Designing a minibinder for the Tat pathway signal sequence protein of Cutibacterium avidum

Target sequence: MSVRHPAEWVEKPSHSKVFTKMFTDETGWMYIAGDYSDNTDPVLVHNRLEVRMTGNVDGFEAKGWDEITVKGAGEAVKCPFVFNREGKRAYGWWLIASLPAPIGGTSVVSINLLTEDTDFVDKVIPTMELHDQ

Starting binder: SKKKIIKIKMLKIKDKLMKILKKYHPKMKDDLEALDYVVNRKAKGNDKVALRYMLQLVKALIKEIKRNGLKKKSDKKDVKELEKLAKEIKKLL

Computed backbone of the complex, before any changes:
């Protein structure tokens, strides 16, 4: 899969074995998992991520999901959430896109911002593309 | 208590769902592990998060079985059981 980030954001080491790539300007973060799950249901992946975050991340609350269009995806969703980062409110989104059945495979882009900048997220979505194979 | 009753029903639903999932899992291998994790961890006390996951798993599994054509009599029986489980989960949400 491919996705664009702001040119001034720098790739830094990710401490996650699942989200292996991370880009940041220290006020926003983009994490990428290009092979997160073998299923074809991004809502199922959202619900699994919610289970893992609830009770483990301070102040975490999922805010549901909305369908979006991602190039090469059969189904995709935008999943806003909130949490606390170093004692301050932060805003997150999972952008989850699945290759169509029977190919399968689900990728996740996780975006964390210090402000609720939905325009930034809406500019990222059209840059996402899933690649078959 | 009400929370204890929900937990007991969730465990019964999980056991039934696991049996069906094991029959159809070639494209849902991640969900074998996830279903066990979700119910055992219960999202650390958030039953609704676990119930939403199980409901979506039921829906995804029904879609997968139907996409394969419902060729066996047991496939139709499994879909009916999954539809019943979806109704049970919805009552707990």
């Amino acid at each position: 899969m491919s996705v664009r980030h702001p040119a001034e954001w720098v790739e830094k080491p990710s401490h996650s074995k699942v989200f292996t790539k991370m880009f940041t300007d220290e006020t926003g973060w983009m994490y990428i998992a290009g092979d997160y799950s073998d299923n074809t249901d991004p809502v199922l992946v959202h619900n699994r991520l919610e289970v893992r975050m609830t009770g483990n991340v301070d102040g975490f609350e999922a805010k549901g999901w909305d369908e979006i269009t991602v190039k090469g995806a059969g189904e995709a969703v935008k999943c806003p959430f909130v949490f606390n980062r170093e004692g301050k409110r932060a805003y997150g989104w999972w952008l989850i896109a699945s290759l169509p059945a029977p190919i399968g495979g689900t990728s996740v882009v996780s975006i964390n911002l210090l402000t609720e900048d939905t325009d930034f997220v809406d500019k990222v979505i059209p840059t996402m593309e899933l690649h078959d194979q | 208590s009400k929370k204890k009753i929900i937990k007991i029903k969730m465990l019964k639903i999980k056991d039934k769902l696991m049996k069906i999932l094991k029959k159809y899992h070639p494209k849902m291998k991640d969900d074998l592990e996830a279903l066990d994790y979700v119910v055992n961890r219960k999202a650390k006390g958030n039953d609704k998060v676990a119930l939403r996951y199980m409901l979506q798993l039921v829906k995804a599994l029904i879609k997968e079985i139907k996409r394969n054509g419902l060729k066996k009599k047991s496939d139709k029986k499994d879909v009916k059981e999954l539809e019943k489980l979806a109704k049970e989960i919805k009552k707990l949400l």

All structures and binding effects described here are predicted by computation, and none has been measured in a laboratory.

1. The first candidate carries V38L in helix 2 of the binder, where valine rests against target V51. The result is a predicted loss relative to the starting design. Leucine still meets V51 but finds no new partner, so its extra length may simply fit less well. The starting design remains the template, the best design so far, on which each candidate is built and against which it is judged.

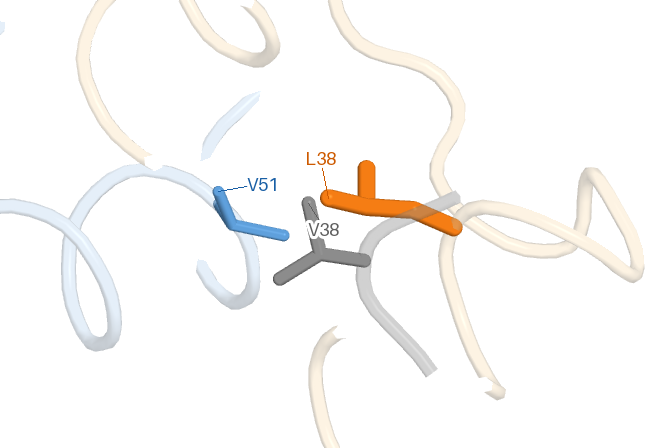
Binder mutation V38L beside target V51, with the old side chain in gray, the new one in orange and target residues in blue. In every panel, a dashed line is a polar contact in that particular model; some don't hold up in repeat predictions, and the text doesn't count them.

2. D30K and Y37E both alter helix 2. Binder D30 hydrogen-bonds to target S37 and the D38 backbone, close to D38's negative charge, while binder Y37 lies against target V51. Predicted binding is essentially unchanged, and neither mutation is kept. K30 bonds to the backbone of target D35 and Y36, and E37 forms a salt bridge with target R52. The new polar contacts may just offset those given up.

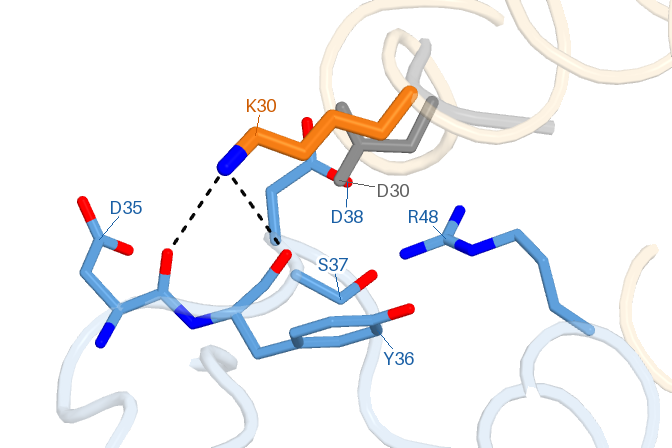
Binder mutation D30K with target D35, Y36, S37, D38 and R48.

3. A43K changes a binder loop residue that has no lasting contact with the target. It is computed to be favorable and enters the template. The lysine only grazes target N56, while binder K27 gains a backbone-to-backbone hydrogen bond with target N39. Such a light touch hardly explains the gain, which may instead reflect a shift in how the binder sits.

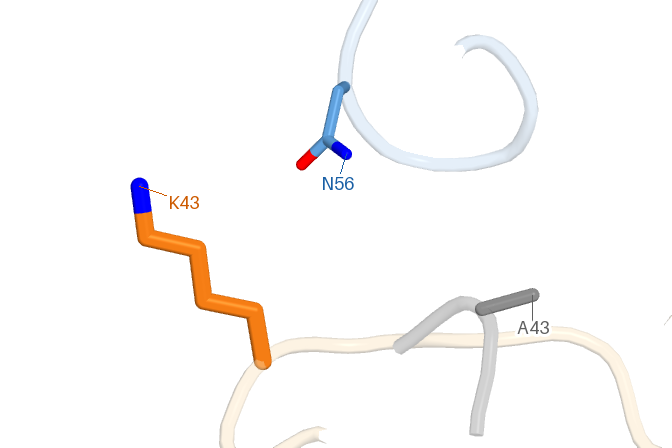
Binder mutation A43K near target N56, with the old binder laid onto the new pose.

4. This candidate combines two loop mutations, K27P and R41N. Binder K27 hydrogen-bonds to the backbone of target N39, P102 and I103, and binder R41 to that of V51 and T54. The pair is predicted to impair binding severely, and the template stands. No reliable bound arrangement emerges. Both mutations remove long side chains able to reach backbone oxygens, but their effects cannot be separated here.

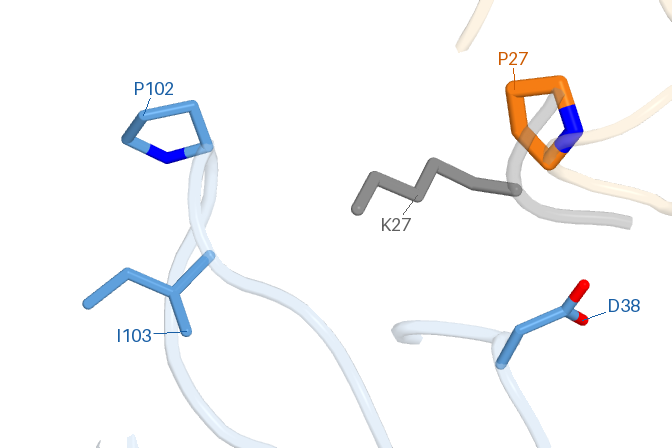
Binder mutation K27P with target D38, P102 and I103.

5. Next come D30W and R41M. In this template, binder D30 has a salt bridge to target R48 alongside its bonds to S37 and D38, and R41 holds the backbone of target V51 and T54. A large predicted loss rules the pair out. W30 leans on target R48 and M41 on V51, while binder K27 loses its bonds to target N39 and I103, and binder D31 leaves L44. Nonpolar contact seems a poor substitute for this polar network, though either mutation could be mainly responsible.

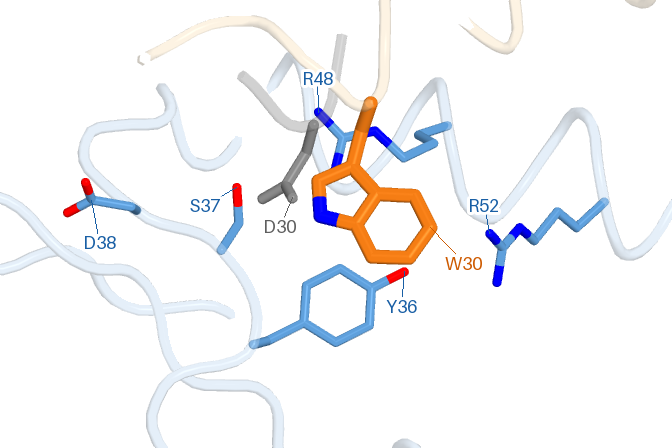
Binder mutation D30W with target Y36, S37, D38, R48 and R52.

6. D31A trims a helix 2 aspartate that touches target L44 and pairs with the charge of target R48. The mutation is computed to be strongly unfavorable and is dropped. The model cannot place this binder with certainty. Since alanine generally suits a helix, the missing carboxylate and its salt bridge are the likely cause.

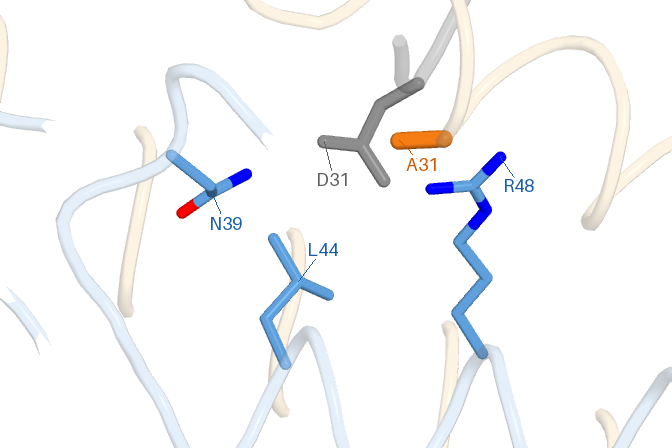
Binder mutation D31A with target N39, L44 and R48.

7. V38P returns to the helix 2 valine that contacts target V51. It is predicted to impair binding greatly, so valine stays. No dependable complex is found. Proline lacks the backbone NH that a helix needs and probably distorts helix 2, a more disruptive change than the extra bulk of leucine.

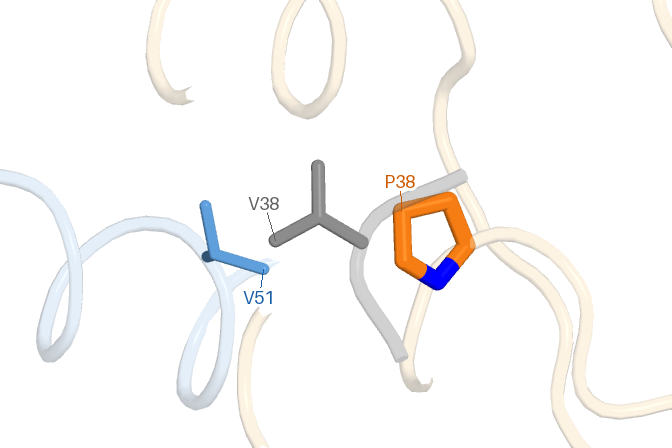
Binder mutation V38P beside target V51.

8. K27P now appears alone, replacing the loop lysine bonded to the backbone of target N39, P102 and I103. The outcome is a predicted loss, and the template is retained. Proline merely brushes target D38 and N39, and it can donate no hydrogen bond from either backbone or side chain. The loss is smaller than in candidate 4, suggesting that R41N adds to the damage there.

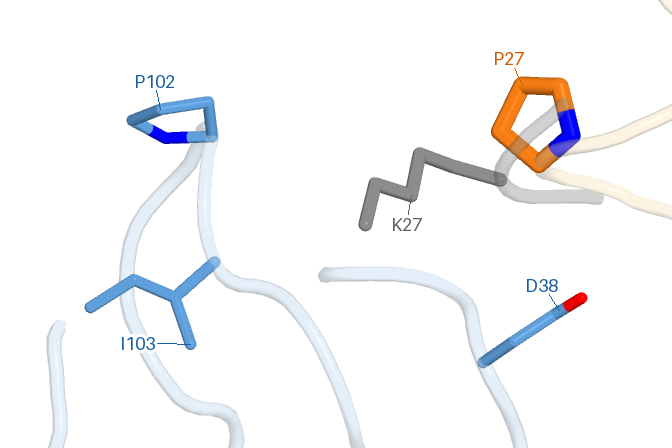
Binder mutation K27P with target D38, P102 and I103.

9. D30S replaces the helix 2 aspartate that bonds to target S37 and D38 and forms a salt bridge with R48. The computed effect is about neutral, and the serine is not adopted. S30 hydrogen-bonds to target S37, D38 and R48. It gives up the salt bridge and escapes repulsion from D38, although binder D31 now sits near that same negative charge. These changes plausibly cancel, implying that position 30 need not be acidic.

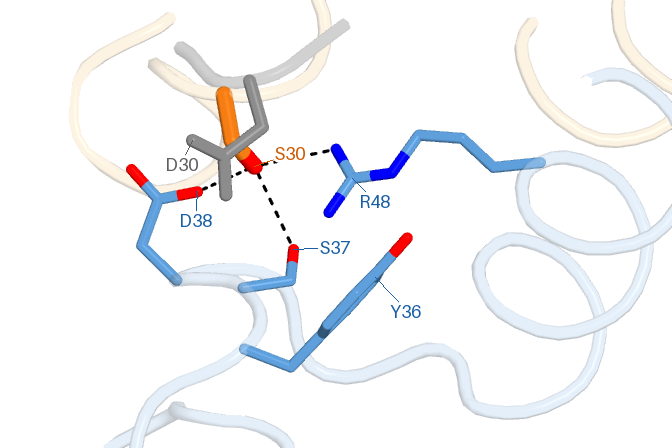
Binder mutation D30S with target Y36, S37, D38 and R48.

10. R52Y alters helix 3, where the binder's arginine forms a salt bridge with target E50 and a backbone hydrogen bond to target N47. This brings a large predicted loss, leaving the template as it is. The binding mode becomes uncertain. Tyrosine cannot complement the charge of E50, and its rigid ring may fit poorly where a flexible chain lay.

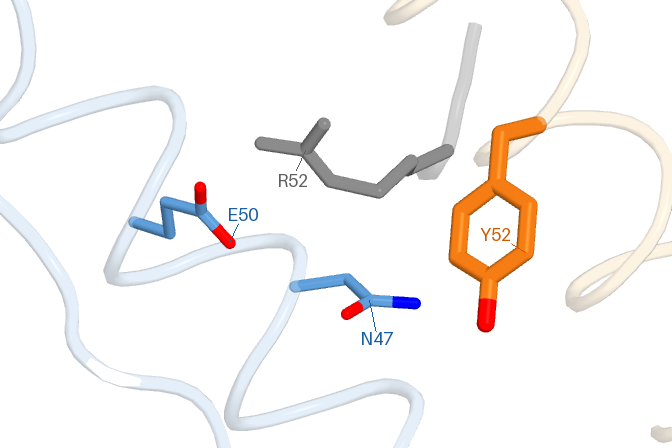
Binder mutation R52Y with target N47 and E50.

11. This candidate pairs A34F in helix 2 with V49T in helix 3. Binder A34 touches target R48, and binder V49 sits against target E50 and V51. Together the mutations are predicted to improve binding, and both join the template. F34 spreads across target R48, V51 and R52, while T49 keeps valine's partners. Binder R41 now lies against target V51 and binder K43 against G55, while binder Y37 loses V51. The ring's broader coverage is an appealing explanation, but neither mutation is tested alone.

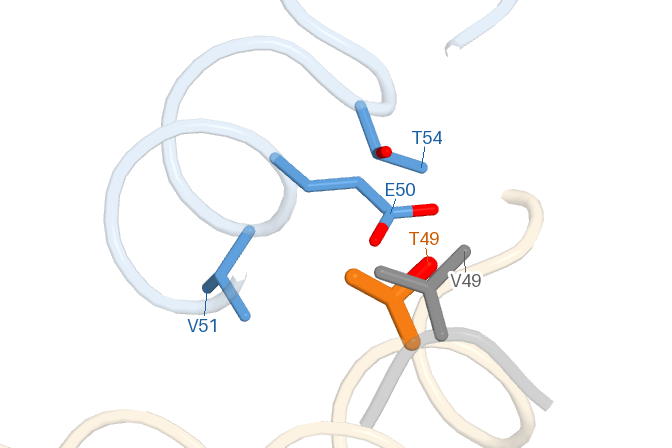
Binder mutation V49T with target E50, V51 and T54.

12. A50E in helix 3 and S74N in a loop change two binder residues with no persistent target contact. The combination is computed to be favorable and becomes the template. Binder E50 just skims target V51, and N74 still has no steady partner. Elsewhere, binder D30, D31 and N46 settle against target S37, N39 and T54, respectively, while binder K29, D31 and V38 lose contacts with target D38, L44 and V51. The gain may be indirect, since the new side chains' contacts do not account for it.

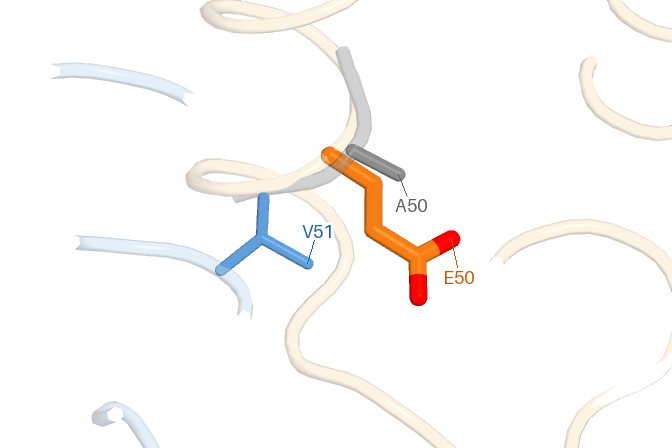
Binder mutation A50E near target V51.

13. K27P is made on this newer template, where the lysine hydrogen-bonds to the backbone of target I103. The predicted loss is large, and K27 stays. No well-defined complex results. As before, proline removes a hydrogen-bond donor and stiffens the loop, but the contacts do not show why it costs more than in candidate 8.

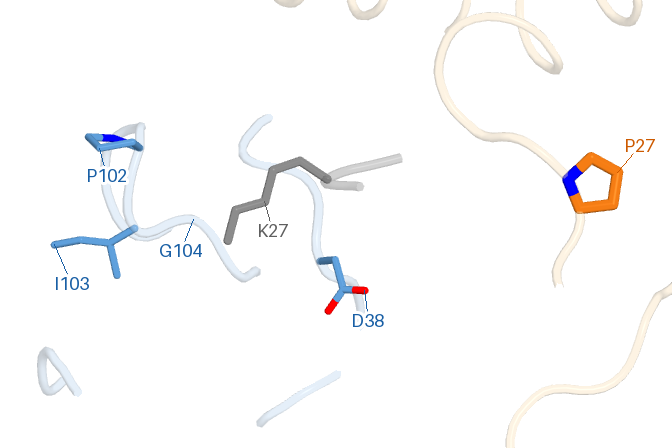
Binder mutation K27P with target D38, P102, I103 and G104, with the variant laid onto the earlier design's pose.

14. Here K27P accompanies Q56R. Binder K27 bonds to the target I103 backbone, while Q56, in helix 3, hydrogen-bonds to target D41 and nestles against V43 and L44. The pair is computed to be highly unfavorable and is discarded. The binder again lacks a reliable placement. Because K27P alone already does this, the candidate says little about Q56R.

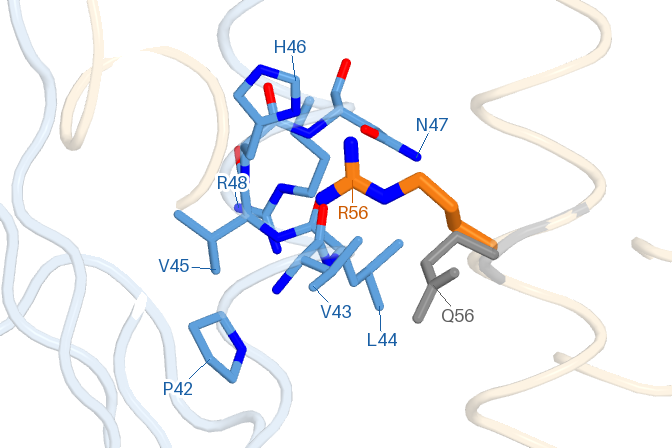
Binder mutation Q56R with target P42, V43, L44, V45, H46, N47 and R48, with the variant laid onto the earlier design's pose.

15. D30K is combined with Q56R. Binder D30 engages target S37, D38 and R48, and Q56 contacts target D41, V43 and L44. These mutations are predicted to impair binding sharply, and neither is carried forward. The model settles on no trustworthy arrangement. D30K is tolerated in candidate 2, so suspicion falls on arginine, which may be too large for the glutamine's site. That candidate has a different template and partner mutation, however, so the inference is tentative.

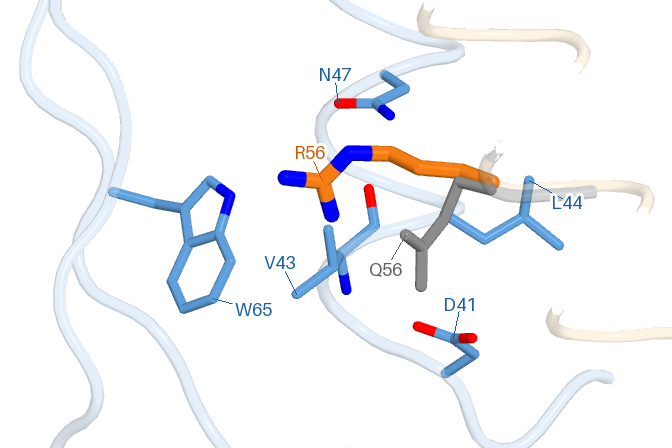
Binder mutation Q56R with target D41, V43, L44, N47 and W65, with the variant laid onto the earlier design's pose.

16. K43Q changes the loop lysine that now hydrogen-bonds to the backbone of target G55, and L57I changes a helix 3 leucine resting on target L44. A predicted loss follows, and the template holds. Q43 only grazes target N56, and I57 scarcely reaches L44. Binder D31 regains target L44 but no longer packs against N39, and D30 loosens against S37. Shorter reach at either mutated position could explain the result.

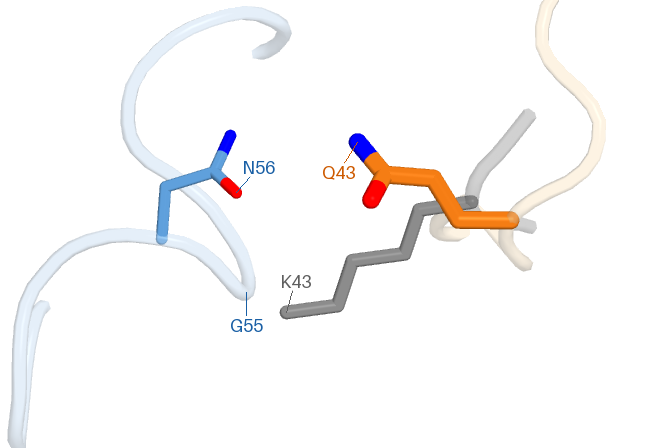
Binder mutation K43Q with target G55 and N56.

The best design overall is candidate 12, carrying A34F, A43K, V49T, A50E and S74N. Its predicted binding is far better than that of the starting design, and its interface is modelled with confidence.

Final binder: SKKKIIKIKMLKIKDKLMKILKKYHPKMKDDLEFLDYVVNRKKKGNDKTELRYMLQLVKALIKEIKRNGLKKKNDKKDVKELEKLAKEIKKLL

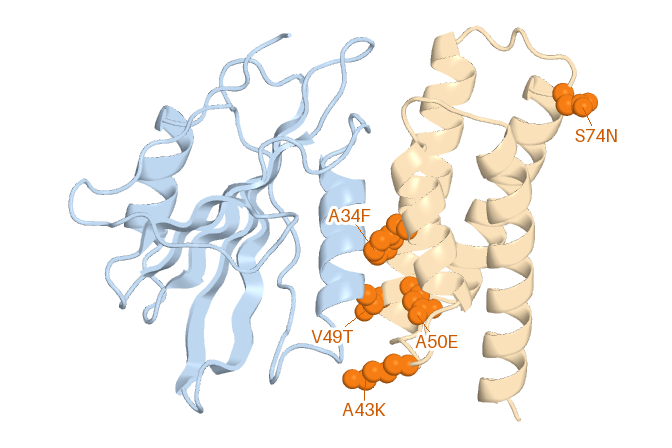
The whole final complex, with the target in pale blue, the binder in pale orange and side chains that differ from the start as orange spheres.

The predictions favor a binder that covers the target's helical surface around L44, R48 and V51 and matches the charges beside it. Binder Y53 lies across target L44, N47, R48 and V51, with F34, T49 and L57 extending the coverage, although their individual contributions are not isolated. The clearest charge preferences are an acid at binder position 31, facing target R48, and a basic residue at 52, facing target E50.

Around this center, the predictions favor long hydrogen-bond donors at binder positions 27 and 43, which reach the backbone of target I103 and G55, and probably arginine at 41. Glutamine at 56 suits target D41, V43 and L44, while binder N46, A60 and R67 rest on target T54, D41 and the A101–P102 loop, respectively. Position 30 accepts aspartate or serine. Avoid proline at 27 or 38, leucine at 38, alanine at 31 and tyrosine at 52. Treat tryptophan at 30, arginine at 56, glutamine at 43, isoleucine at 57 and replacements of R41 with caution, since each appears only in pairs with a predicted loss.